Researcher: The target is the transcription negative regulator ChrR from an unclassified Candidatus Rokubacteria.
Target sequence: MTTPRSLFVDVASRPWQERRPGIHWKVLWEEGDRRAVLMRYAPGASIPRHRHLGDEQIFVLEGSVTDDTGTCTRGNYARRPPGCVHSVVSHDGALVLALMTGGTEPVETVAHGARDG
Starting antibody, heavy then light, each numbered sequentially: VH: QVQLVQSGAEVKKPGASVKVSCKASGYTFTLYAISWVRQAPGQGLEWMGWISASSGKTNYAQKLQGRVTMTTDTSTSTAYMELRSLRSDDTAVYYCARLDNDFDYYFDLWGRGTLVTVSS VL: DIQMTQSPSSVSASVGDRVTITCRASQGIETDLAWYQQKPGKAPKLLIYAASILQSGVPSRFSGSGSGTDFTLTISSLQPEDFATYYCQQYVNTSSTFGGGTKVEIK

Predicted starting complex, target first:
């Protein structure tokens, strides 16, 4: 067990990692199921519909991100509480700080068998 | 170490049921779903369904609806798959696999498989 | 369910060959596609997710491409350890499906 200390992160020195086409991120810190991530969306990049298992809090540094219920723009904050279901798109691109606990799981977007063909 | 450990091989008669276990260790079980995938001898991979260890929510392959039940026991970090009314074409290796939980739902961790043989 | 059509079903190749395997989805899946390698008697091993993102520890001779309905796994210079069966998997919805597999055999 170590004594807790401040963590200082040189963000510029961290490499961008592509996580999805058009979405890159830098993990600033990670401990157990918690992490802070700097996310970069290219214009039109999206994250498919999903359920959050824990909290996600975001602060938009540049551009905007849009889900089913609204758009979070530069200088603004959004919270995805546990159980939140949404998809996210950044039409014009974005830079977002995300604080996440837990992960996500897939959700059904259509009734079973309805998409055959 | 991060792993999924499955129960041992089973031999069953047609009409019986089988219950395969999958014990997780080295990660927080309740943050992930467990998927079940089977492979008949000489055949490809067939997705059977998944269960969320967080919510208990299940989604089963349409072909198996009504014959399969997936459960978890969070106190032992164990997932179970029960297949009922067994037929000879249910003979397969049954894998459990952890569904990744970070926006992409591939299977990043697999058990070694459990052979279930259904014969007269 | 989304059907995944994988081709070819088998390919006979020599060490050093470039091998290309394709997967076609019955409807658009954007980039929600993974590739797995499986050797006899073993569980599948993840190679690529999100169509093109190489899993950590996987050799750079493997690459993936595609979006929408058409996807490709390429092995740029086949090595002896690459003789295996390869599967694609879509994960766009709660239901997942695999392609039929491609067996890469020594010529």
């Amino acid at each position: 067990m170590t004594t807790p200390r401040s963590l200082f992160v040189d963000v510029a020195s961290r490499p961008w990692q592509e996580r999805r086409p058009g979405i890159h991120w830098k993990v600033l810190w990670e401990e157990g199921d918690r992490r802070a991530v700097l996310m970069r969306y290219a214009p039109g990049a999206s994250i498919p519909r999903h359920r959050h298992l824990g909290d996600e809090q975001i602060f938009v540094l540049e551009g905007s991100v849009t889900d089913d219920t609204g758009t979070c723009t530069r200088g603004n904050y959004a919270r995805r509480p546990p159980g939140c279901v949404h998809s996210v798109v950044s039409h014009d691109g974005a830079l977002v700080l995300a604080l996440m606990t837990g992960g996500t799981e897939p959700v059904e977007t259509v009734a079973h068998g309805a998409r055959d063909g | 170490q991060v792993q999924l450990v499955q129960s041992g091989a089973e031999v069953k008669k047609p009409g019986a049921s089988v219950k395969v276990s999958c014990k997780a260790s080295g990660y927080t079980f309740t943050l992930y779903a467990i998927s079940w995938v089977r492979q008949a001898p000489g055949q490809g991979l067939e997705w059977m369904g998944w269960i969320s260890a967080s919510s208990g929510k299940t989604n089963y392959a349409q072909k198996l609806q009504g014959r399969v039940t997936m459960t978890t026991d969070t106190s032992t970090s164990t997932a179970y798959m029960e297949l009922r009314s067994l037929r000879s074409d249910d003979t397969a290796v049954y894998y459990c696999a952890r569904l990744d939980n970070d926006f992409d739902y591939y299977f990043d961790l697999w058990g070694r498989g459990t052979l279930v043989t259904v014969s007269s | 369910d989304i059907q995944m059509t994988q081709s070819p079903s088998s390919v006979s190749a020599s060490v050093g060959d470039r091998v290309t395997i394709t997967c076609r989805a019955s409807q658009g899946i954007e980039t929600d596609l993974a590739w797995y390698q499986q050797k006899p008697g073993k569980a599948p091993k993840l190679l690529i997710y999100a169509a093109s993102i190489l899993q950590s520890g996987v050799p750079s001779r493997f690459s993936g491409s595609g979006s929408g309905t058409d996807f490709t796994l390429t092995i740029s210079s086949l090595q002896p350890e690459d003789f295996a069966t390869y599967y694609c998997q879509q994960y766009v919805n709660t239901s997942s499906t695999f392609g039929g597999g491609t067996k890469v055999e020594i010529k």
Nobody has measured binding here; the structures and the effects of every edit come from a structure prediction model. Round one joins heavy N59Y + heavy D100L + light N93S. How does it fare?

Modeller: Heavy N59Y + heavy D100L + light N93S is predicted to diminish binding by a wide margin, so the start remains the incumbent. The old residues, in CDR-H2, CDR-H3 and CDR-L3, make only slight contacts: N59 with the target's E108, D100 with R19 and T104, N93 with P106, V107 and T109. The model gives no reliable placement for the new trio, so the contacts don't explain the size of the drop.

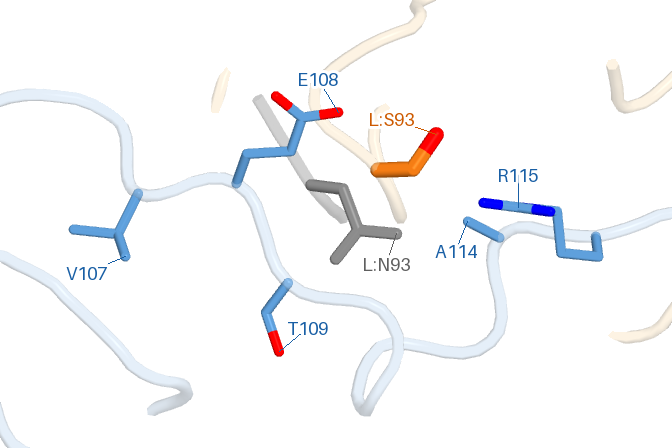
Light N93S near the target's V107, E108, T109, A114 and R115: old side chain gray, new one orange, target blue. Here and below, any dashes link polar atoms that lie close in one sampled model; the text counts only contacts that most of the models share.

Researcher: Next, heavy N101D + light N93Q + light T94P. What happens?

Modeller: Heavy N101D + light N93Q + light T94P underperforms the incumbent in silico, and heavily. In CDR-H3, N101 lies against the target's G103 and pairs with T104 backbone to backbone. In CDR-L3, T94 sits on P106, V107 and E108. With the edits, the pose is too uncertain to read. Proline's rigid ring may disturb the light loop, but the three edits can't be separated.

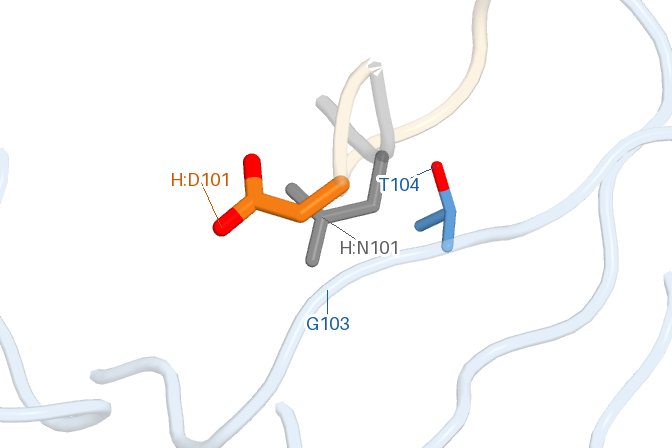
Heavy N101D laid onto the earlier design's pose, with the target's G103 and T104.

Researcher: And heavy L31N + heavy Y105N + light Y49F?

Modeller: Heavy L31N + heavy Y105N + light Y49F comes out behind in the prediction, and the incumbent stays. In CDR-H3, the side chain of Y105 hydrogen-bonds to the target's T104 and to the backbone of E105, and its ring covers P106; N105 keeps only P106. In CDR-H1, L31 rests on D33, while N31 makes faint contacts there. Light F49, in the framework, still lies on R19 but drops a hydrogen bond. The smaller N105 probably fills less of the site, though the pose also moves and the blame is shared.

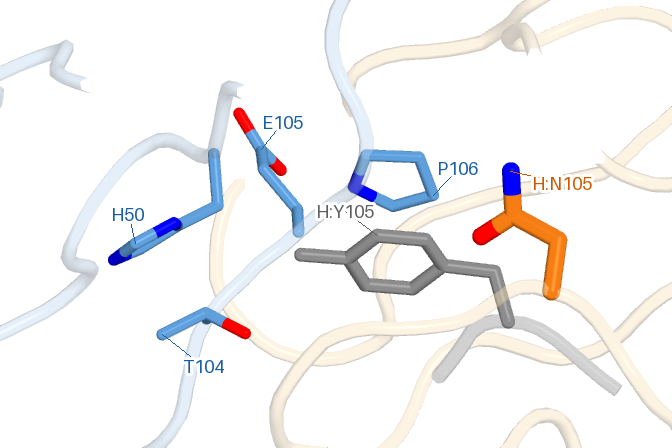
Heavy Y105N, with the target's H50, T104, E105 and P106.

Researcher: Position 105 again: heavy N59H + heavy Y105D + light Y49D?

Modeller: With heavy N59H + heavy Y105D + light Y49D, computed binding goes down sharply against the same incumbent. The model finds no trustworthy pose, so only the losses can be listed: Y105's hold on the target's T104, E105 and P106, and light Y49's hydrogen bond to R19. A likely problem is that D105 would bring negative charge close to the target's own E105. No single edit can be blamed.

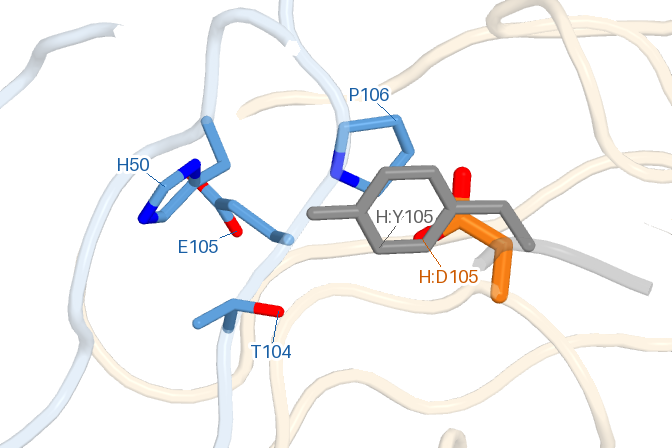
Heavy Y105D, with the target's H50, T104, E105 and P106.

Researcher: What if the ring stays but the hydroxyl goes: heavy Y105F + light I53H + light S95T?

Modeller: Heavy Y105F + light I53H + light S95T is also predicted to diminish binding by a large amount. Phenylalanine can't make the side-chain hydrogen bonds that Y105 makes to the target's T104 and E105, which may contribute. But light I53, the CDR-L2 residue resting on E18, R19 and R20, changes too, and the pose is unreliable. Light S95 had no steady contact to lose.

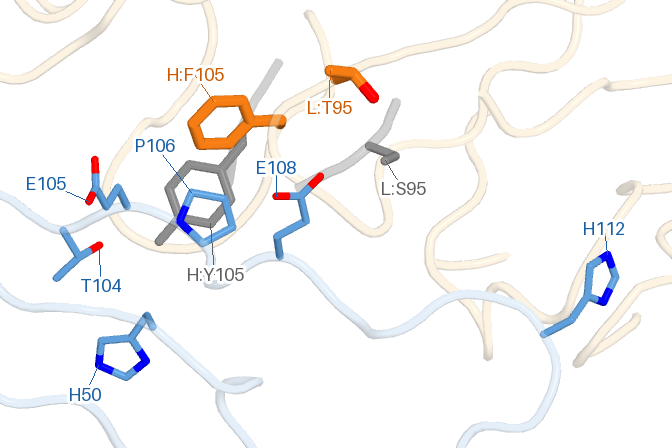
Heavy Y105F and light S95T, with the target's H50, T104, E105, P106, E108 and H112.

Researcher: Then heavy D102G + light I53L + light S95N?

Modeller: Heavy D102G + light I53L + light S95N underperforms in silico, and the incumbent holds. In CDR-H3, D102 forms salt bridges with the target's R19 and R35 and lies against W25. G102 has no side chain to do either, and offers only a backbone hydrogen bond to T104. Light L53 keeps E18 but leaves both arginines, and N95 touches nothing steadily. Losing the acid facing two arginines is a plausible cause, though the pose shifts and N101 loses its contacts as well.

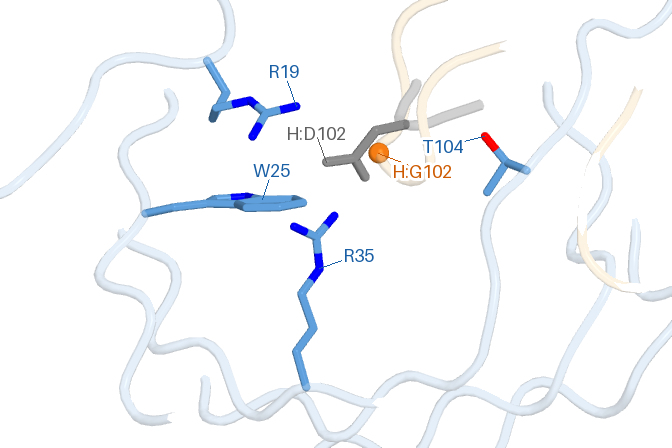
Heavy D102G, with the target's R19, W25, R35 and T104.

Researcher: Now larger side chains: heavy S52F + heavy K57W + light N93H?

Modeller: Heavy S52F + heavy K57W + light N93H comes out behind in the prediction. In CDR-H2, S52 hydrogen-bonds to the target's E105 and K57 only grazes R51; F52 and W57 both pack against E105 and P106, and light H93 packs on T109. Yet heavy W50 and L99 come off P106, and N101 leaves G103. The bulky rings seem to win their contacts at the expense of others.

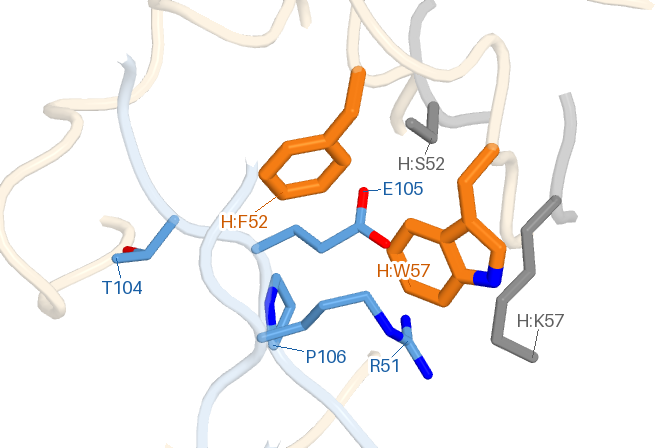
Heavy K57W and S52F, with the target's R51, T104, E105 and P106.

Researcher: A single edit next, heavy Y106S.

Modeller: Heavy Y106S outperforms the incumbent in silico and becomes the new one. Y106, late in CDR-H3, only skims the target's R19, and S106 has no steady contact at all. Nearby, F103 gains a backbone hydrogen bond to R20 while D102 loses its own to R19. That exchange doesn't explain the gain, but with one edit the credit is clear.

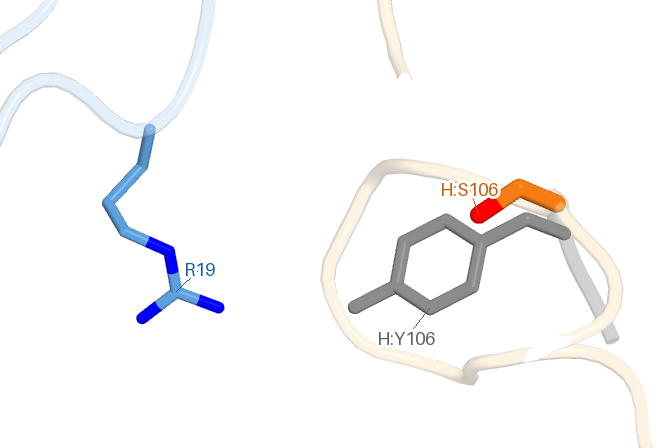
Heavy Y106S, with the target's R19.

Researcher: On top of S106, heavy T30Q + heavy S52K + light V92F?

Modeller: With heavy T30Q + heavy S52K + light V92F, computed binding goes up, and all three carry forward. In CDR-H1, T30 touched nothing steadily; Q30 lies on the target's G32 and D33. K52 trades the hydrogen bond to E105 for one to the backbone of T104 and also packs on L53. Light F92, in CDR-L3, reaches P48, where V92 had no steady contact. The pose shifts, bringing L31 onto E30, R34 and R35. Longer side chains probably help by reaching further, but the gain belongs to the set.

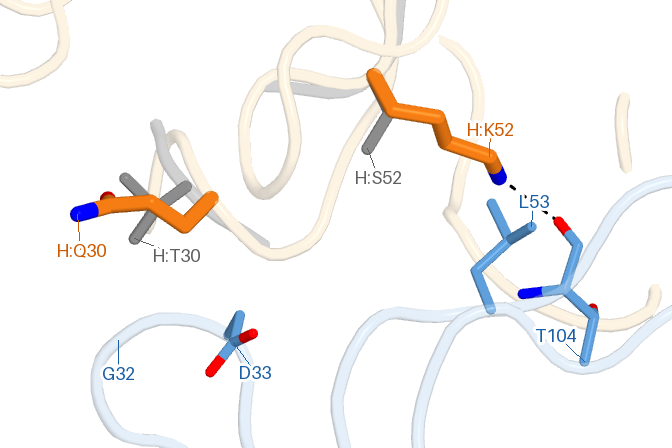
Heavy S52K and T30Q, the old binder laid onto the new pose, with the target's G32, D33, L53 and T104.

Researcher: Against that incumbent, heavy Y105P + light T31P + light Y49E?

Modeller: Heavy Y105P + light T31P + light Y49E is predicted to diminish binding strongly. P105 has no steady contact, where Y105 held the target's T104, E105 and P106. Light P31, in CDR-L1, stays on P21 and adds R20. Light Y49 now hydrogen-bonds to the backbone of E18, and E49 merely brushes E18 and R19. Proline has neither aromatic ring nor hydroxyl, which fits the loss at 105, but three edits share the result.

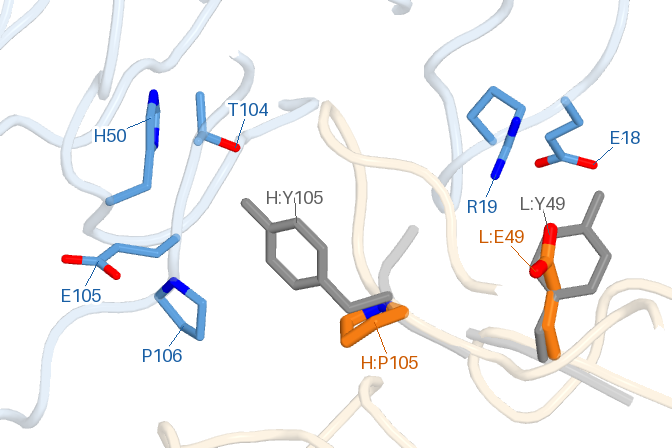
Heavy Y105P and light Y49E, with the target's E18, R19, H50, T104, E105 and P106.

Researcher: And heavy L31T + heavy K57Q + light A50L?

Modeller: Heavy L31T + heavy K57Q + light A50L falls far behind in the prediction. L31 packs on the target's E30, D33, R34 and R35; K57 has a salt bridge with E105 and packs on L53, despite sitting near the like-charged R51; light A50, in CDR-L2, rests on P21. The new pose can't be trusted. Uncharged glutamine can't form that salt bridge, one possible factor among the three edits.

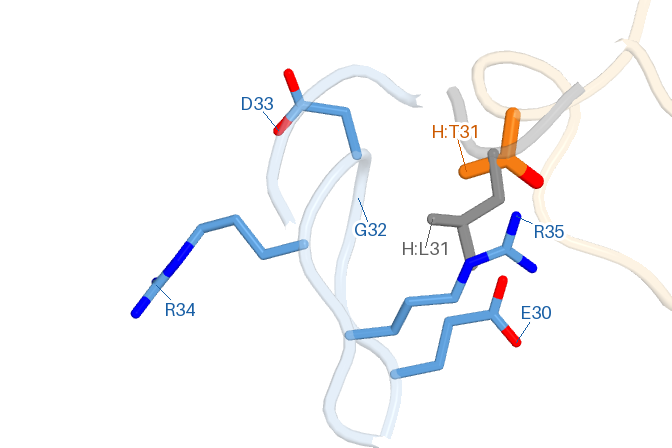
Heavy L31T, with the target's E30, G32, D33, R34 and R35.

Researcher: Heavy D100P + light E30F + light T94S?

Modeller: Heavy D100P + light E30F + light T94S underperforms in silico by a large margin. In the incumbent, D100 forms salt bridges with the target's R19 and R35, light E30 packs on P48, and light T94 packs on P106 with a backbone hydrogen bond to E108. Proline removes D100's charge, a plausible loss beside two arginines, but no confident structure shows what replaces these contacts.

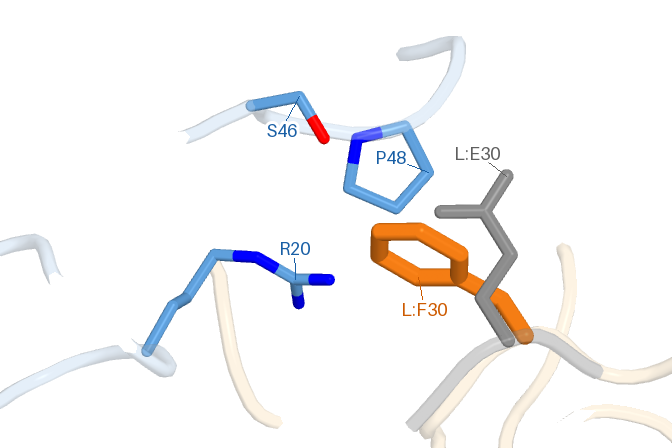
Light E30F laid onto the earlier design's pose, with the target's R20, S46 and P48.

Researcher: Three in CDR-H3 together: heavy D100P + heavy N101D + heavy Y105P?

Modeller: With heavy D100P + heavy N101D + heavy Y105P, computed binding drops steeply. The edits hit D100's salt bridges to the target's R19 and R35, N101's backbone pairing with T104, and Y105's grip on T104, E105 and P106. Two prolines may well restrict the loop's shape, but the model offers no dependable pose to check that.

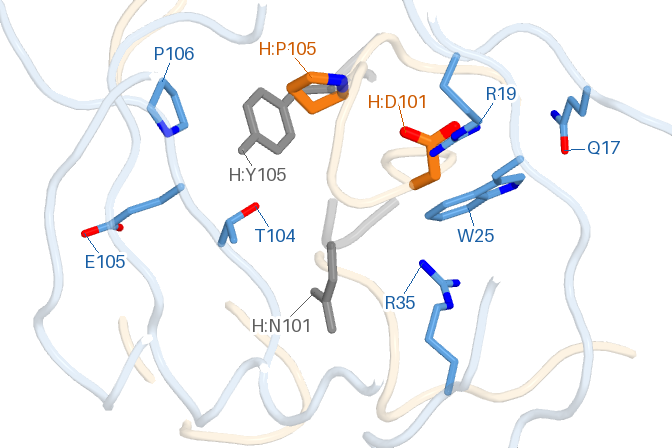
Heavy N101D and Y105P laid onto the earlier design's pose, with the target's Q17, R19, W25, R35, T104, E105 and P106.

Researcher: Heavy D104N alone?

Modeller: Heavy D104N leaves computed binding about level, so the incumbent stays. D104, also in CDR-H3, has a salt bridge with the target's R19; the uncharged N104 only brushes it, and F103 loses its backbone hydrogen bond to R20. Neighboring acids D100 and D102 may make this charge partly redundant.

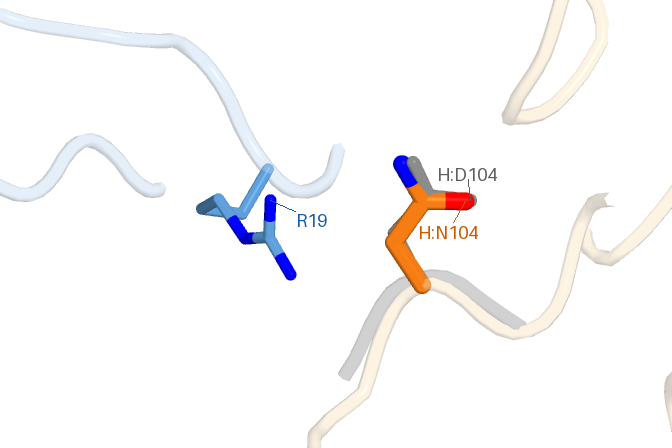
Heavy D104N, with the target's R19.

Researcher: Heavy S54Y + light I53V + light T94Q?

Modeller: Heavy S54Y + light I53V + light T94Q is predicted to diminish binding greatly. Yet Y54, in CDR-H2, stays on the target's D33 as S54 did. Light V53 keeps E18 but swaps R20 for P21. Light Q94 gains a hydrogen bond to the backbone of P106 and loses its own backbone's bond to E108. Heavy W50, K57 and D102 each lose a contact as well. These modest changes don't account for so large a drop.

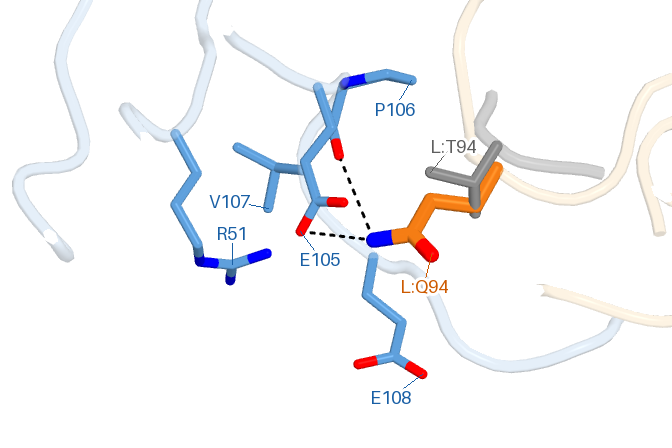
Light T94Q, with the target's R51, E105, P106, V107 and E108.

Researcher: Light Y49F by itself?

Modeller: Light Y49F makes next to no difference to predicted binding, and it isn't carried forward. F49 gives up the hydrogen bond to the backbone of the target's E18 and packs on R19 instead. Heavy D102 also loses its side-chain hydrogen bonds to T104. An aromatic ring may be enough at this position, with or without the hydroxyl.

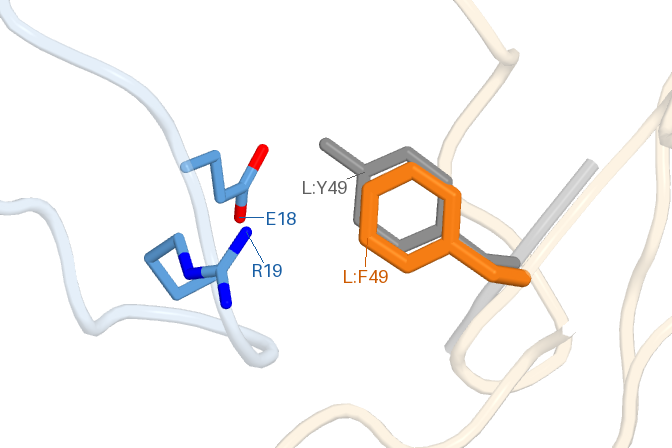
Light Y49F, with the target's E18 and R19.

Researcher: And heavy W50Y + heavy F103L + light Y49F?

Modeller: Heavy W50Y + heavy F103L + light Y49F comes out ahead in the prediction, and all three join the incumbent. In CDR-H2, W50 packs on the target's E105, whereas Y50 hydrogen-bonds to it, and N59 gains a bond there too. In CDR-H3, L103 keeps R20, W25, M39 and I47, adds R19 and leaves M100. Leucine is smaller but still greasy, which suits that pocket. Since F49 alone was neutral, the gain probably needs W50Y, F103L or both; nothing separates them.

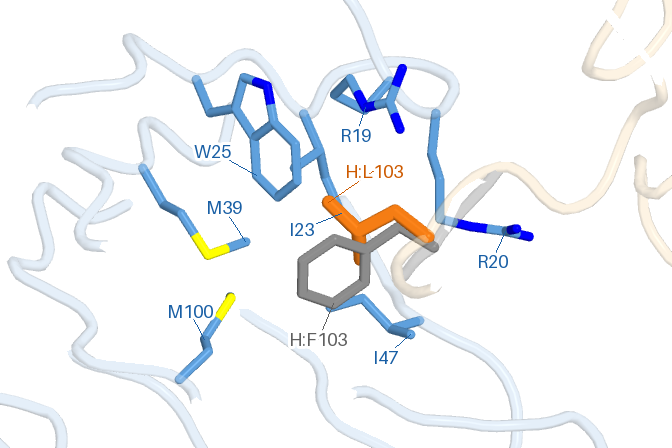
Heavy F103L, with the target's R19, R20, I23, W25, M39, I47 and M100.

Researcher: Which design stands at the end?

Modeller: The incumbent from that round, with heavy T30Q, W50Y, S52K, F103L and Y106S plus light Y49F and V92F. Its computed binding is far above the start's.
Final antibody, heavy then light: VH: QVQLVQSGAEVKKPGASVKVSCKASGYTFQLYAISWVRQAPGQGLEWMGYIKASSGKTNYAQKLQGRVTMTTDTSTSTAYMELRSLRSDDTAVYYCARLDNDLDYSFDLWGRGTLVTVSS VL: DIQMTQSPSSVSASVGDRVTITCRASQGIETDLAWYQQKPGKAPKLLIFAASILQSGVPSRFSGSGSGTDFTLTISSLQPEDFATYYCQQYFNTSSTFGGGTKVEIK

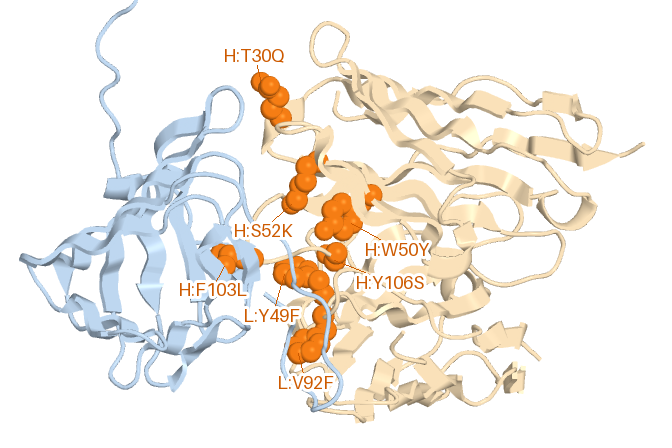
The whole final complex, target pale blue and binder pale orange, with side chains that differ from the start as orange spheres.

Researcher: So what does this target want from a binder?

Modeller: The predictions favor a heavy chain that does most of the work through CDR-H3. Acids at 100 and 102 suit the target's R19 and R35, and every replacement tried there sits in a losing set; the acid at 104 looks dispensable. N101 is best left to pair with T104. A greasy side chain at 103 fits around W25, M39 and I47, with leucine in the best design. Tyrosine at 105 covers T104, E105 and P106; asparagine, aspartate, phenylalanine and proline all lose there, though always alongside other edits.

Around that loop, the predictions favor leucine at heavy 31, glutamine at 30, and lysine at 52 and 57, with tyrosine at 50 and asparagine at 59 bonding to E105. Phenylalanine at 52 and tryptophan at 57 appear together in a losing set, so bulk there is a risk. On the light chain, an aromatic at 49 serves, while acids there appear only in losing sets. Isoleucine at 53, threonine at 94 and asparagine at 93 are also safer kept, with the same doubt about shared blame. Above all, avoid proline in CDR-H3 and avoid trading its arginine-facing acids for neutral residues, 104 excepted.